Engineer: The target is a transposase IS200-like domain-containing protein: MPTRKDIFINCREFHIFDRTLEDHDIFNDLKIWEMFLGAVKYYSYYIKVSFSDYRRMKENDRHVIVKHEMIKANKLVDIEYHMGMPNHYHFILKQLQDNGVIHCMSRALNSITRYYNRRHKRKGPIFLPQFRSVAILSAEQLVRTSGYIHLNPWKSGLVSSLQGLINYPTSSLGIYVGVKGSTWLRTEPVMRHFHYSGIEYKKYLIGKGISE

The starting minibinder is: MVYDVSNPEDLEKAADEMVKIFLGSAVTFTASGGETFYLPAGSKKVSPEKRELFKEHVKEFLL

This is the structural model for those sequences.
Amino acid sequence: MPTRKDIFINCREFHIFDRTLEDHDIFNDLKIWEMFLGAVKYYSYYIKVSFSDYRRMKENDRHVIVKHEMIKANKLVDIEYHMGMPNHYHFILKQLQDNGVIHCMSRALNSITRYYNRRHKRKGPIFLPQFRSVAILSAEQLVRTSGYIHLNPWKSGLVSSLQGLINYPTSSLGIYVGVKGSTWLRTEPVMRHFHYSGIEYKKYLIGKGISE
Amino acid sequence: MVYDVSNPEDLEKAADEMVKIFLGSAVTFTASGGETFYLPAGSKKVSPEKRELFKEHVKEFLL
Repeated sequence: MPTRKDIFINCREFHIFDRTLEDHDIFNDLKIWEMFLGAVKYYSYYIKVSFSDYRRMKENDRHVIVKHEMIKANKLVDIEYHMGMPNHYHFILKQLQDNGVIHCMSRALNSITRYYNRRHKRKGPIFLPQFRSVAILSAEQLVRTSGYIHLNPWKSGLVSSLQGLINYPTSSLGIYVGVKGSTWLRTEPVMRHFHYSGIEYKKYLIGKGISE
Repeated sequence: MVYDVSNPEDLEKAADEMVKIFLGSAVTFTASGGETFYLPAGSKKVSPEKRELFKEHVKEFLL
């Protein structure tokens, strides 16, 4: 893959996105999405053991990795947001350590590409050569970005209501509105602007035109 | 590439990239004048005029 210029800065959020080559709807298979999200969560830590090797370990060996490697000192990024549309993905990542976004995403993308290709008996890339990113420079931009992308399944006609959005299986929205818990998704940078109220965040989305 | 949308050139490029991604699927959006548009899946099926309207819509959320 071509080397991208590194302009990711620690303690800043980035909107990360890319599409599949030829718009293949790979994320309609929820196993693919869950494997990809699992890889992003895993590589949000600096861990030398590959995700595929980790997954093949016995439970006791995995617990050793969790206890000793999935620790704050090794955290490269915080994951604040996710959405898997059929042919593209979105994340909001906050970089915590030098090269954290590139390390996390490069290893996660390689992991899902190998998994997908083995599962479908194919070769070659699945995504464009480099993922895209937009630096998030203000709280207003962060809130607006989160709302817009949470609405994407509705804007694309995949769901017709706010309840449909909340239940969309690849979306972080259920965590934002409080119908799901999470030990790893950092919603606080957005939700502090809604008094940590899922009701207030839902009202914000309704104000963008979606019906209950 | 990391886009900084406070830079007008980066805003244009980020919007172009987002439009390409979103038009891989059908999309419904409301333009600033209040009119709602439906764009079919496939970037080549969207007129230049409607593509520019959607690009302006995308810029609004990027800012």

Analyst: All structures and effects on binding here are computed predictions, not measurements.

Engineer: Where does the binder mutant with p.Glu17Val and p.Phe22Arg land relative to the start?

Analyst: Far below it, as predicted. In the binder's first helix, Glu17 originally forms a salt bridge with target Arg132, while Phe22 rests against target His90, Tyr148 and Asn152. The mutant cannot be placed reliably, and neither replacement can be blamed alone. The start remains the running best.

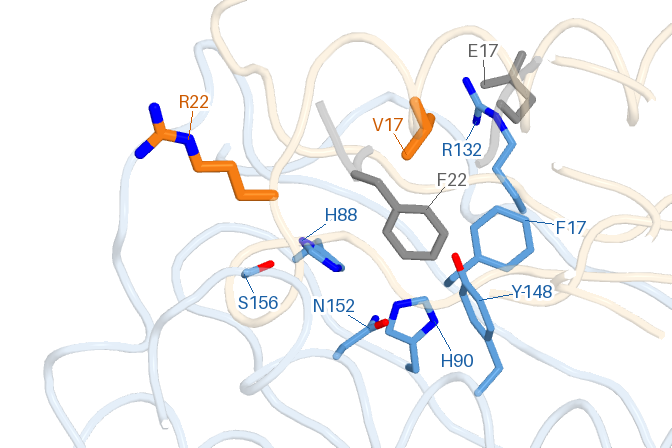
Replacements p.Glu17Val and p.Phe22Arg are overlaid on the earlier pose, with old side chains gray, new ones orange, and target residues, including Arg132 and Tyr148, blue. In every panel, a dashed line is a polar contact in that particular model; only those that persist from model to model count as bonds in the text.

Engineer: What happens to binding with p.Leu63Thr?

Analyst: It likely stays put. The binder's terminal Leu63 makes a backbone hydrogen bond to target Arg144, whereas threonine only grazes Arg144 and Gln141. That bond seems to matter little. Leucine stays.

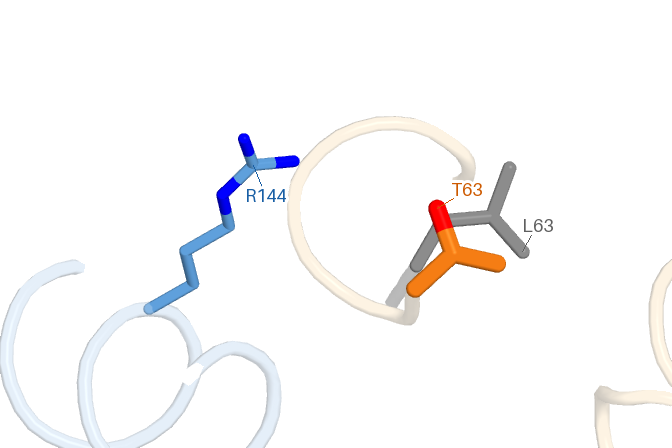
Replacement p.Leu63Thr appears beside target Arg144.

Engineer: Are p.Val2Ala, p.Tyr3Trp and p.Leu62Phe together harmful or helpful to the complex?

Analyst: Very harmful in the prediction, which finds no dependable binding position. In the running best, binder Val2 touches target Phe8 and Phe14, Tyr3 pairs backbones with target Ser133 and Ala135, and Leu62 brushes target Val134 and Gln141. Disturbing the first strand is a plausible but unisolated cause.

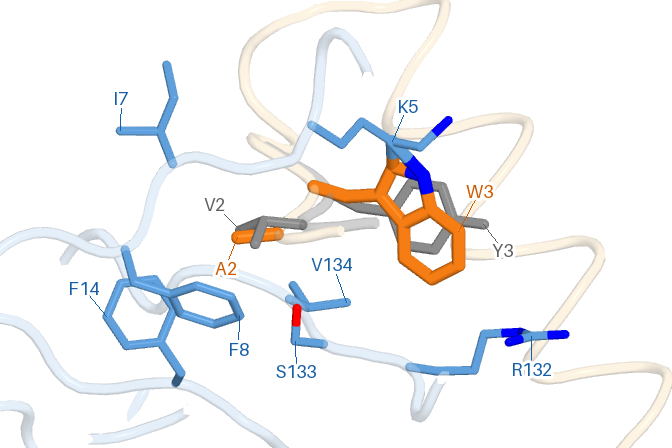
Replacements p.Val2Ala and p.Tyr3Trp appear with target Phe8, Phe14 and Val134.

Engineer: Where does p.Ala14Val with p.Glu60Gly land?

Analyst: Below the running best in the prediction. Valine in the first helix meets target Val134 more fully, while glycine in the second gives up a faint contact with target Arg144. Binder Phe61 gains a backbone bond to that arginine, but Met1 loses backbone pairing with target Ser133, and Met18 leaves target His15. Both new residues suit helices less well, which may contribute.

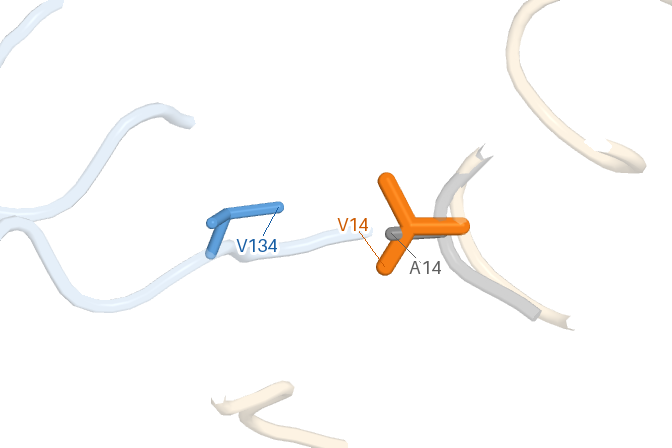
Replacement p.Ala14Val appears beside target Val134.

Engineer: What happens to binding with p.Tyr3Ser and p.Phe22Leu?

Analyst: It likely drops sharply, and no trustworthy complex emerges. The binder loses the rings that lay against target Val134 and against target His90, Tyr148 and Asn152. Either loss could be responsible.

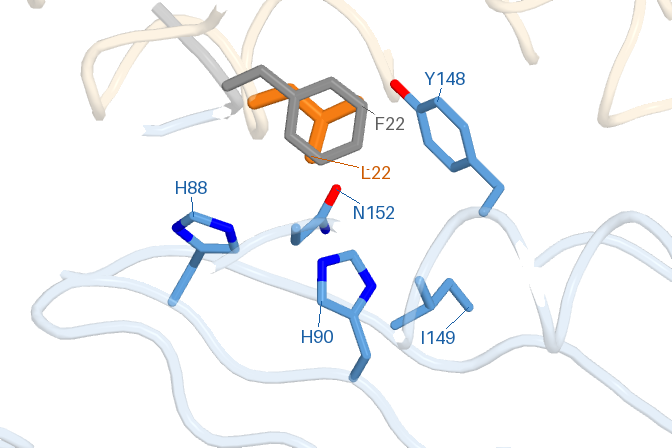
Replacement p.Phe22Leu is shown with target His90, Tyr148 and Asn152.

Engineer: Is p.Ser25Asn harmful or helpful?

Analyst: Helpful, by the prediction, so this mutant becomes the running best. In a binder loop, serine skims target Asn87 and Ser156; the longer asparagine also lightly reaches Met85, Pro86 and His88. Binder Gly24 and Phe61 gain backbone hydrogen bonds to target Asn87 and Arg144 respectively, and binder Phe22 meets target Ile149. The benefit may come from better overall seating.

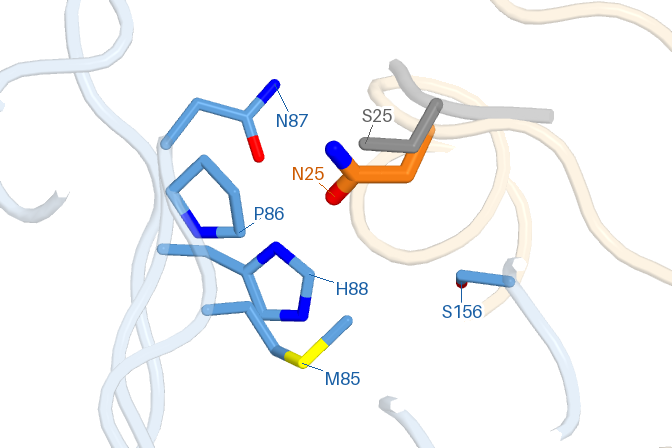
Replacement p.Ser25Asn is shown with target Met85, Pro86, Asn87, His88 and Ser156.

Engineer: Where does p.Phe61Trp land relative to that running best?

Analyst: Far below it in predicted binding. Phenylalanine in the binder's second helix nestles against target Thr145, Tyr148 and Ile149. Tryptophan keeps only Tyr148 of these, reaches target Lys208 and loses the backbone bond to target Arg144. Binder Gly24 also loses its bond. The larger ring probably fits poorly.

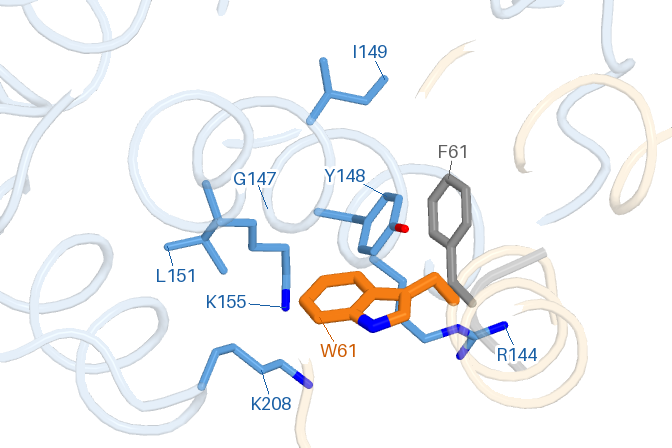
Replacement p.Phe61Trp appears with target Arg144, Tyr148, Ile149 and Lys208.

Engineer: What happens to binding with p.Ser6Asn, p.Ile21Asp and p.Phe61Leu?

Analyst: It likely falls a long way. Binder position 6 stays marginal. Asp21 forms salt bridges with target Arg19 and Arg132 but abandons isoleucine's packing against target Phe17 and Asp18. Leu61 retains only target Tyr148, which binder His57 now leaves. The new charge pairs apparently cannot offset the lost packing.

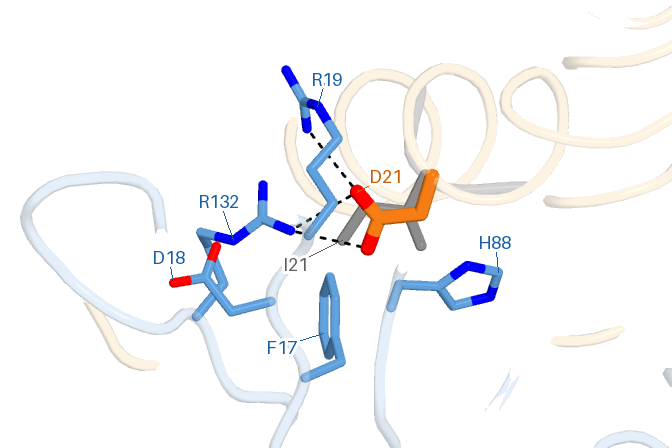
Replacement p.Ile21Asp appears with target Phe17, Arg19, His88 and Arg132.

Engineer: Do p.Tyr3Val, p.Ser6Phe and p.Thr28Val harm or help?

Analyst: They are predicted to harm greatly, leaving the binder's placement uncertain. Binder Tyr3 had paired with target Ser133 and Ala135, Thr28 had paired with target Lys155, and Ser6 had grazed target Leu137. Valine can make the same backbone bonds, so these contacts don't identify the cause.

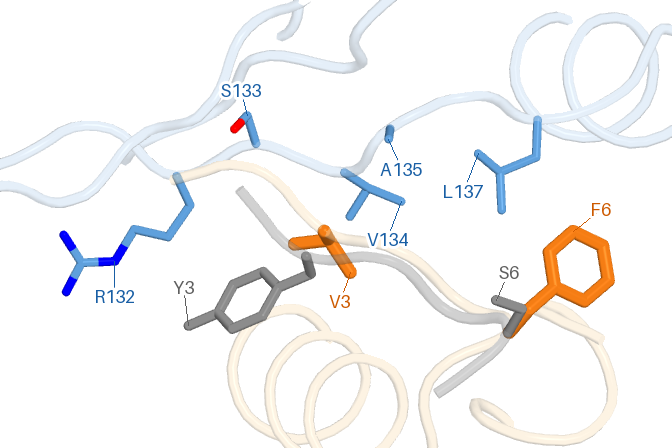
Replacements p.Tyr3Val and p.Ser6Phe are overlaid on the earlier pose near target Val134 and Leu137.

Engineer: Where does p.Ile21Leu with p.Phe22Glu land?

Analyst: Above the running best in the prediction, and both carry forward. Binder Leu21 keeps isoleucine's contacts with target Phe17, Asp18, Arg19 and His88, adding a backbone bond to His88. Glu22 gives up target His90 and Ile149, but hydrogen-bonds to target Tyr148 and forms a salt bridge with Lys155. Binder Met18 now covers target His90, although binder Gly24, His57 and Phe61 lose hydrogen bonds. Neither replacement earns the credit alone.

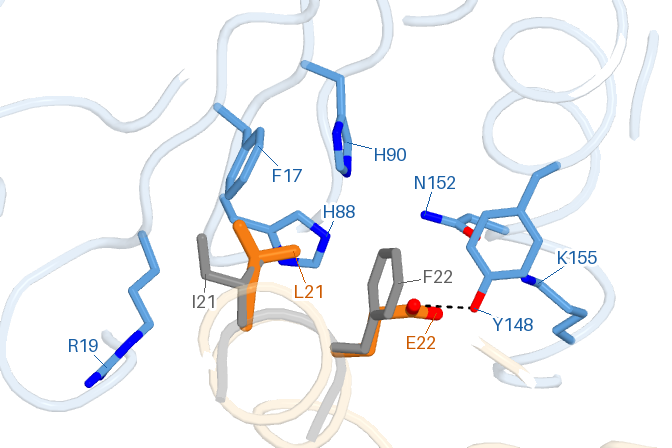
Replacements p.Ile21Leu and p.Phe22Glu appear with target Phe17, His88, Tyr148 and Lys155.

Engineer: What happens to binding with p.Met1Gly?

Analyst: It likely goes down steeply. Binder Met1 lies against target Lys5 and hydrogen-bonds through its backbone to Asp6 and Ser133. Glycine holds no lasting contact, the binder shifts, and its next two residues lose some packing. Added flexibility may fray the strand.

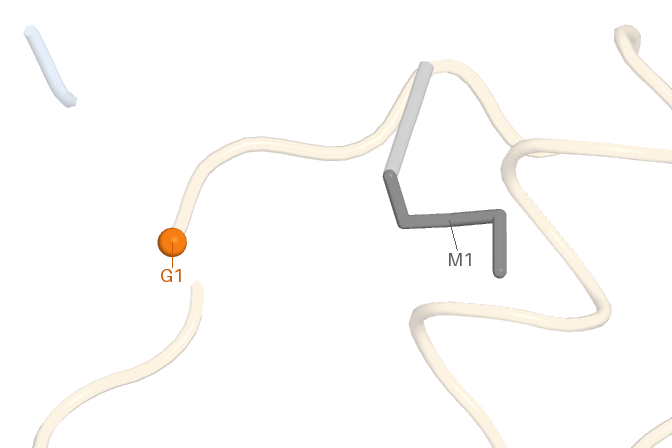
Replacement p.Met1Gly is shown with the old binder overlaid on the new pose.

Engineer: Is p.Val2Met harmful or helpful?

Analyst: Neither; it is predicted to be roughly neutral, so valine stays. Methionine keeps target Asp6, Phe8 and Phe14, loses Ile7 and adds a backbone bond to Asp6. Binder Met1 also pairs with target Phe131. Either hydrophobic side chain seems adequate.

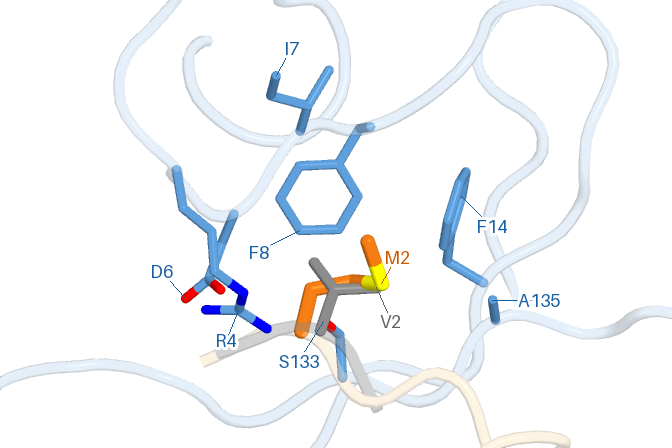
Replacement p.Val2Met appears with target Asp6, Ile7, Phe8 and Phe14.

Engineer: Where does p.Leu63Thr land on the current running best?

Analyst: On par, as modelled, and it is not kept. Here both residues bond to target Arg144 through the backbone, which needs no particular side chain. New contacts from binder Val5 to target Val134 and binder Phe61 to target Thr145 bring no evident advantage.

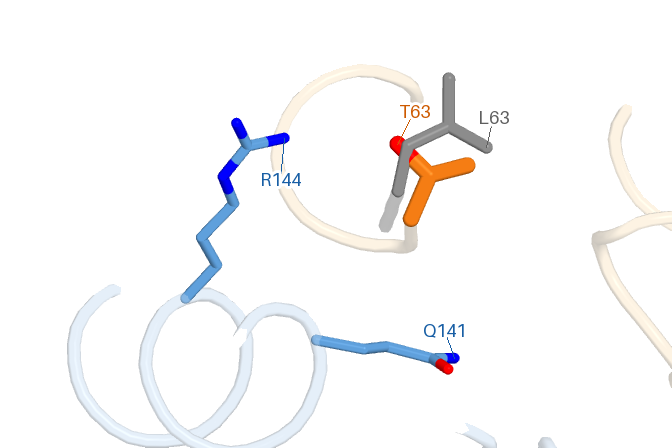
Replacement p.Leu63Thr is shown with target Gln141 and Arg144.

Engineer: What happens to binding with p.Asp10Glu?

Analyst: It likely holds steady, and aspartate stays. Either acid in the first helix forms a salt bridge with target Arg4, so the extra length seems unimportant. Binder Val5 gains target Val134, while binder Tyr3 loses target Arg132.

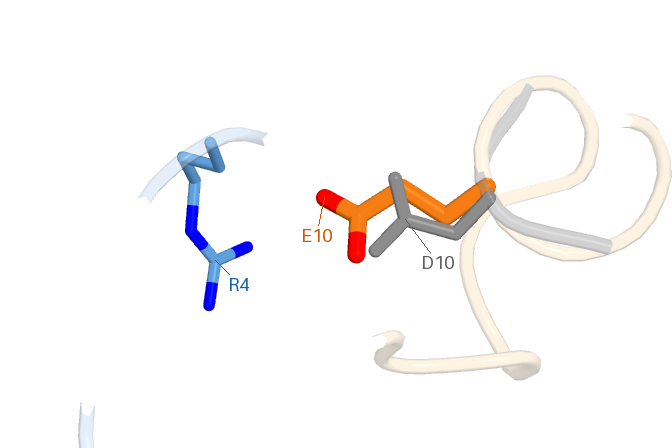
Replacement p.Asp10Glu appears beside target Arg4.

Engineer: Are p.Val2Tyr and p.Leu63Asp harmful or helpful?

Analyst: Strongly harmful in the prediction, with no credible docking. Binder Val2 had sat against target Asp6, Ile7, Phe8 and Phe14, and Leu63 had bonded to target Arg144. Tyrosine may be too bulky where flexible methionine fits, but aspartate's share is unknown.

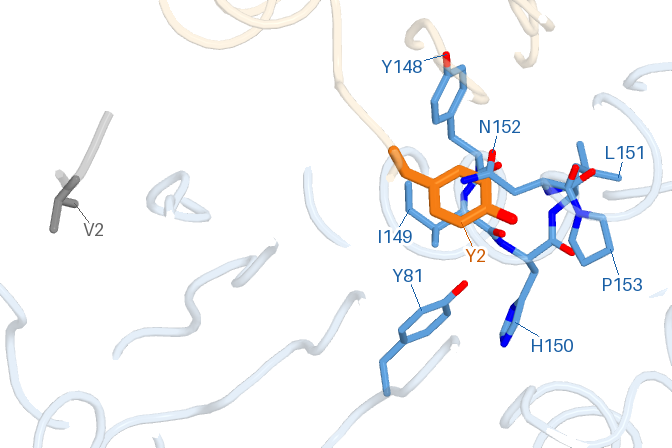
Replacement p.Val2Tyr is overlaid on the earlier pose, with target Tyr81, Tyr148 and Asn152 drawn.

Engineer: Where does the mutant with p.Tyr3Phe, p.Ala26Pro and p.Phe61Met land?

Analyst: Above the running best in predicted binding, so all three carry forward. Binder Phe3 preserves the strand pairing and contacts with target Arg132 and Val134, suggesting the hydroxyl is dispensable. Pro26 keeps the backbone bond to target Ser156. Met61 touches target Thr145 as well as Tyr148. Binder Glu60 gains a backbone bond to target Arg144 and Leu62 meets target Val134, while Met1 releases target Asp6. The individual contributions aren't separated here.

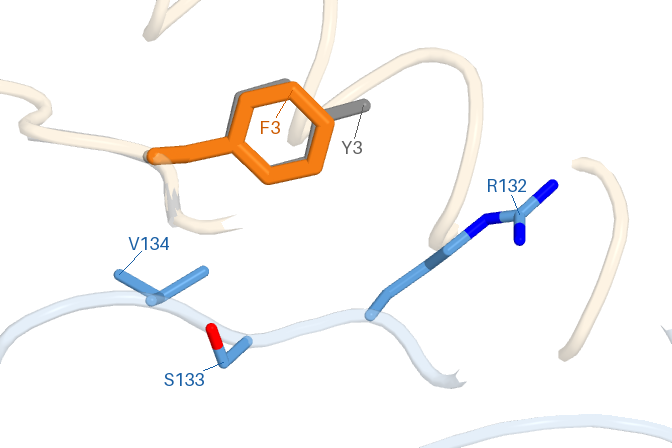
Replacement p.Tyr3Phe appears with target Arg132, Ser133 and Val134.

Engineer: What happens to binding with p.Pro26Val?

Analyst: It likely goes down, so proline stays. Both residues make the backbone bond to target Ser156, so contacts don't explain the drop. Proline may help hold the binder's loop in shape.

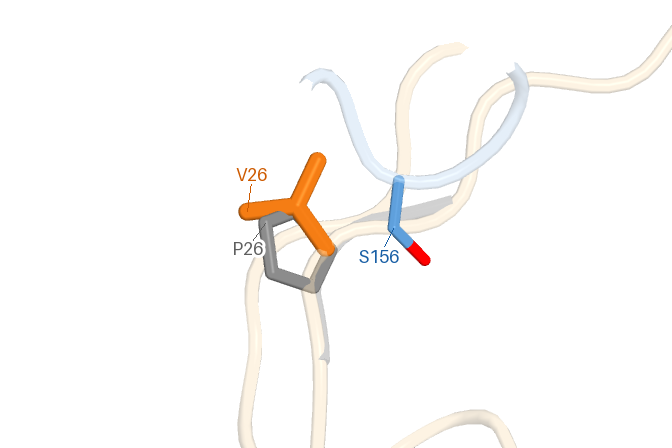
Replacement p.Pro26Val appears beside target Ser156.

Engineer: Which design is best overall?

Analyst: The one carrying p.Tyr3Phe, p.Ile21Leu, p.Phe22Glu, p.Ser25Asn, p.Ala26Pro and p.Phe61Met. It is predicted to bind far better than the start, with a confidently modelled interface: MVFDVSNPEDLEKAADEMVKLELGNPVTFTASGGETFYLPAGSKKVSPEKRELFKEHVKEMLL

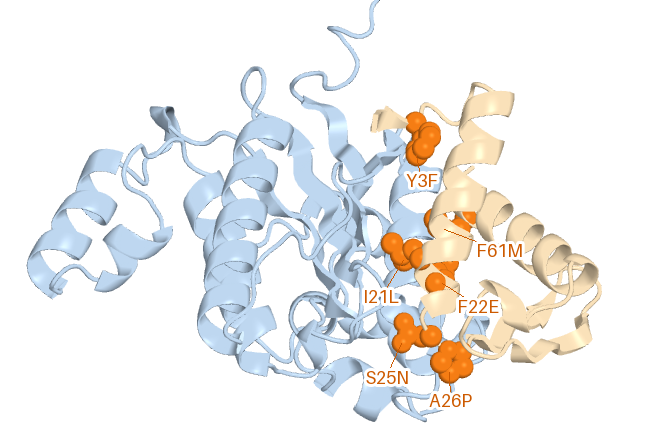
The whole final complex shows the target in pale blue, the binder in pale orange, and side chains differing from the start as orange spheres.

Engineer: What does this target want from a binder?

Analyst: The predictions favor a first strand paired with target Phe131, Ser133 and Ala135. On the binder, that means Met1, valine or methionine at position 2 against target Phe8 and Phe14, and phenylalanine or tyrosine at 3.

In the first helix, they favor Glu17 opposite target Arg132, hydrophobic Met18 and Leu21 around target Phe17, and, alongside Leu21, Glu22 reaching target Tyr148 and Lys155. Beyond it, binder Asn25, Pro26 and Thr28 hydrogen-bond to target Asn87, Ser156 and Lys155 respectively. In the second helix, His57 and methionine or phenylalanine at 61 cover target Tyr148.

The clearest things to avoid are glycine at binder position 1, tryptophan at 61 and, less severely, valine at 26. Combined replacements also suggest caution about small residues at 3, tyrosine at 2 and trading hydrophobic packing for charge at 21.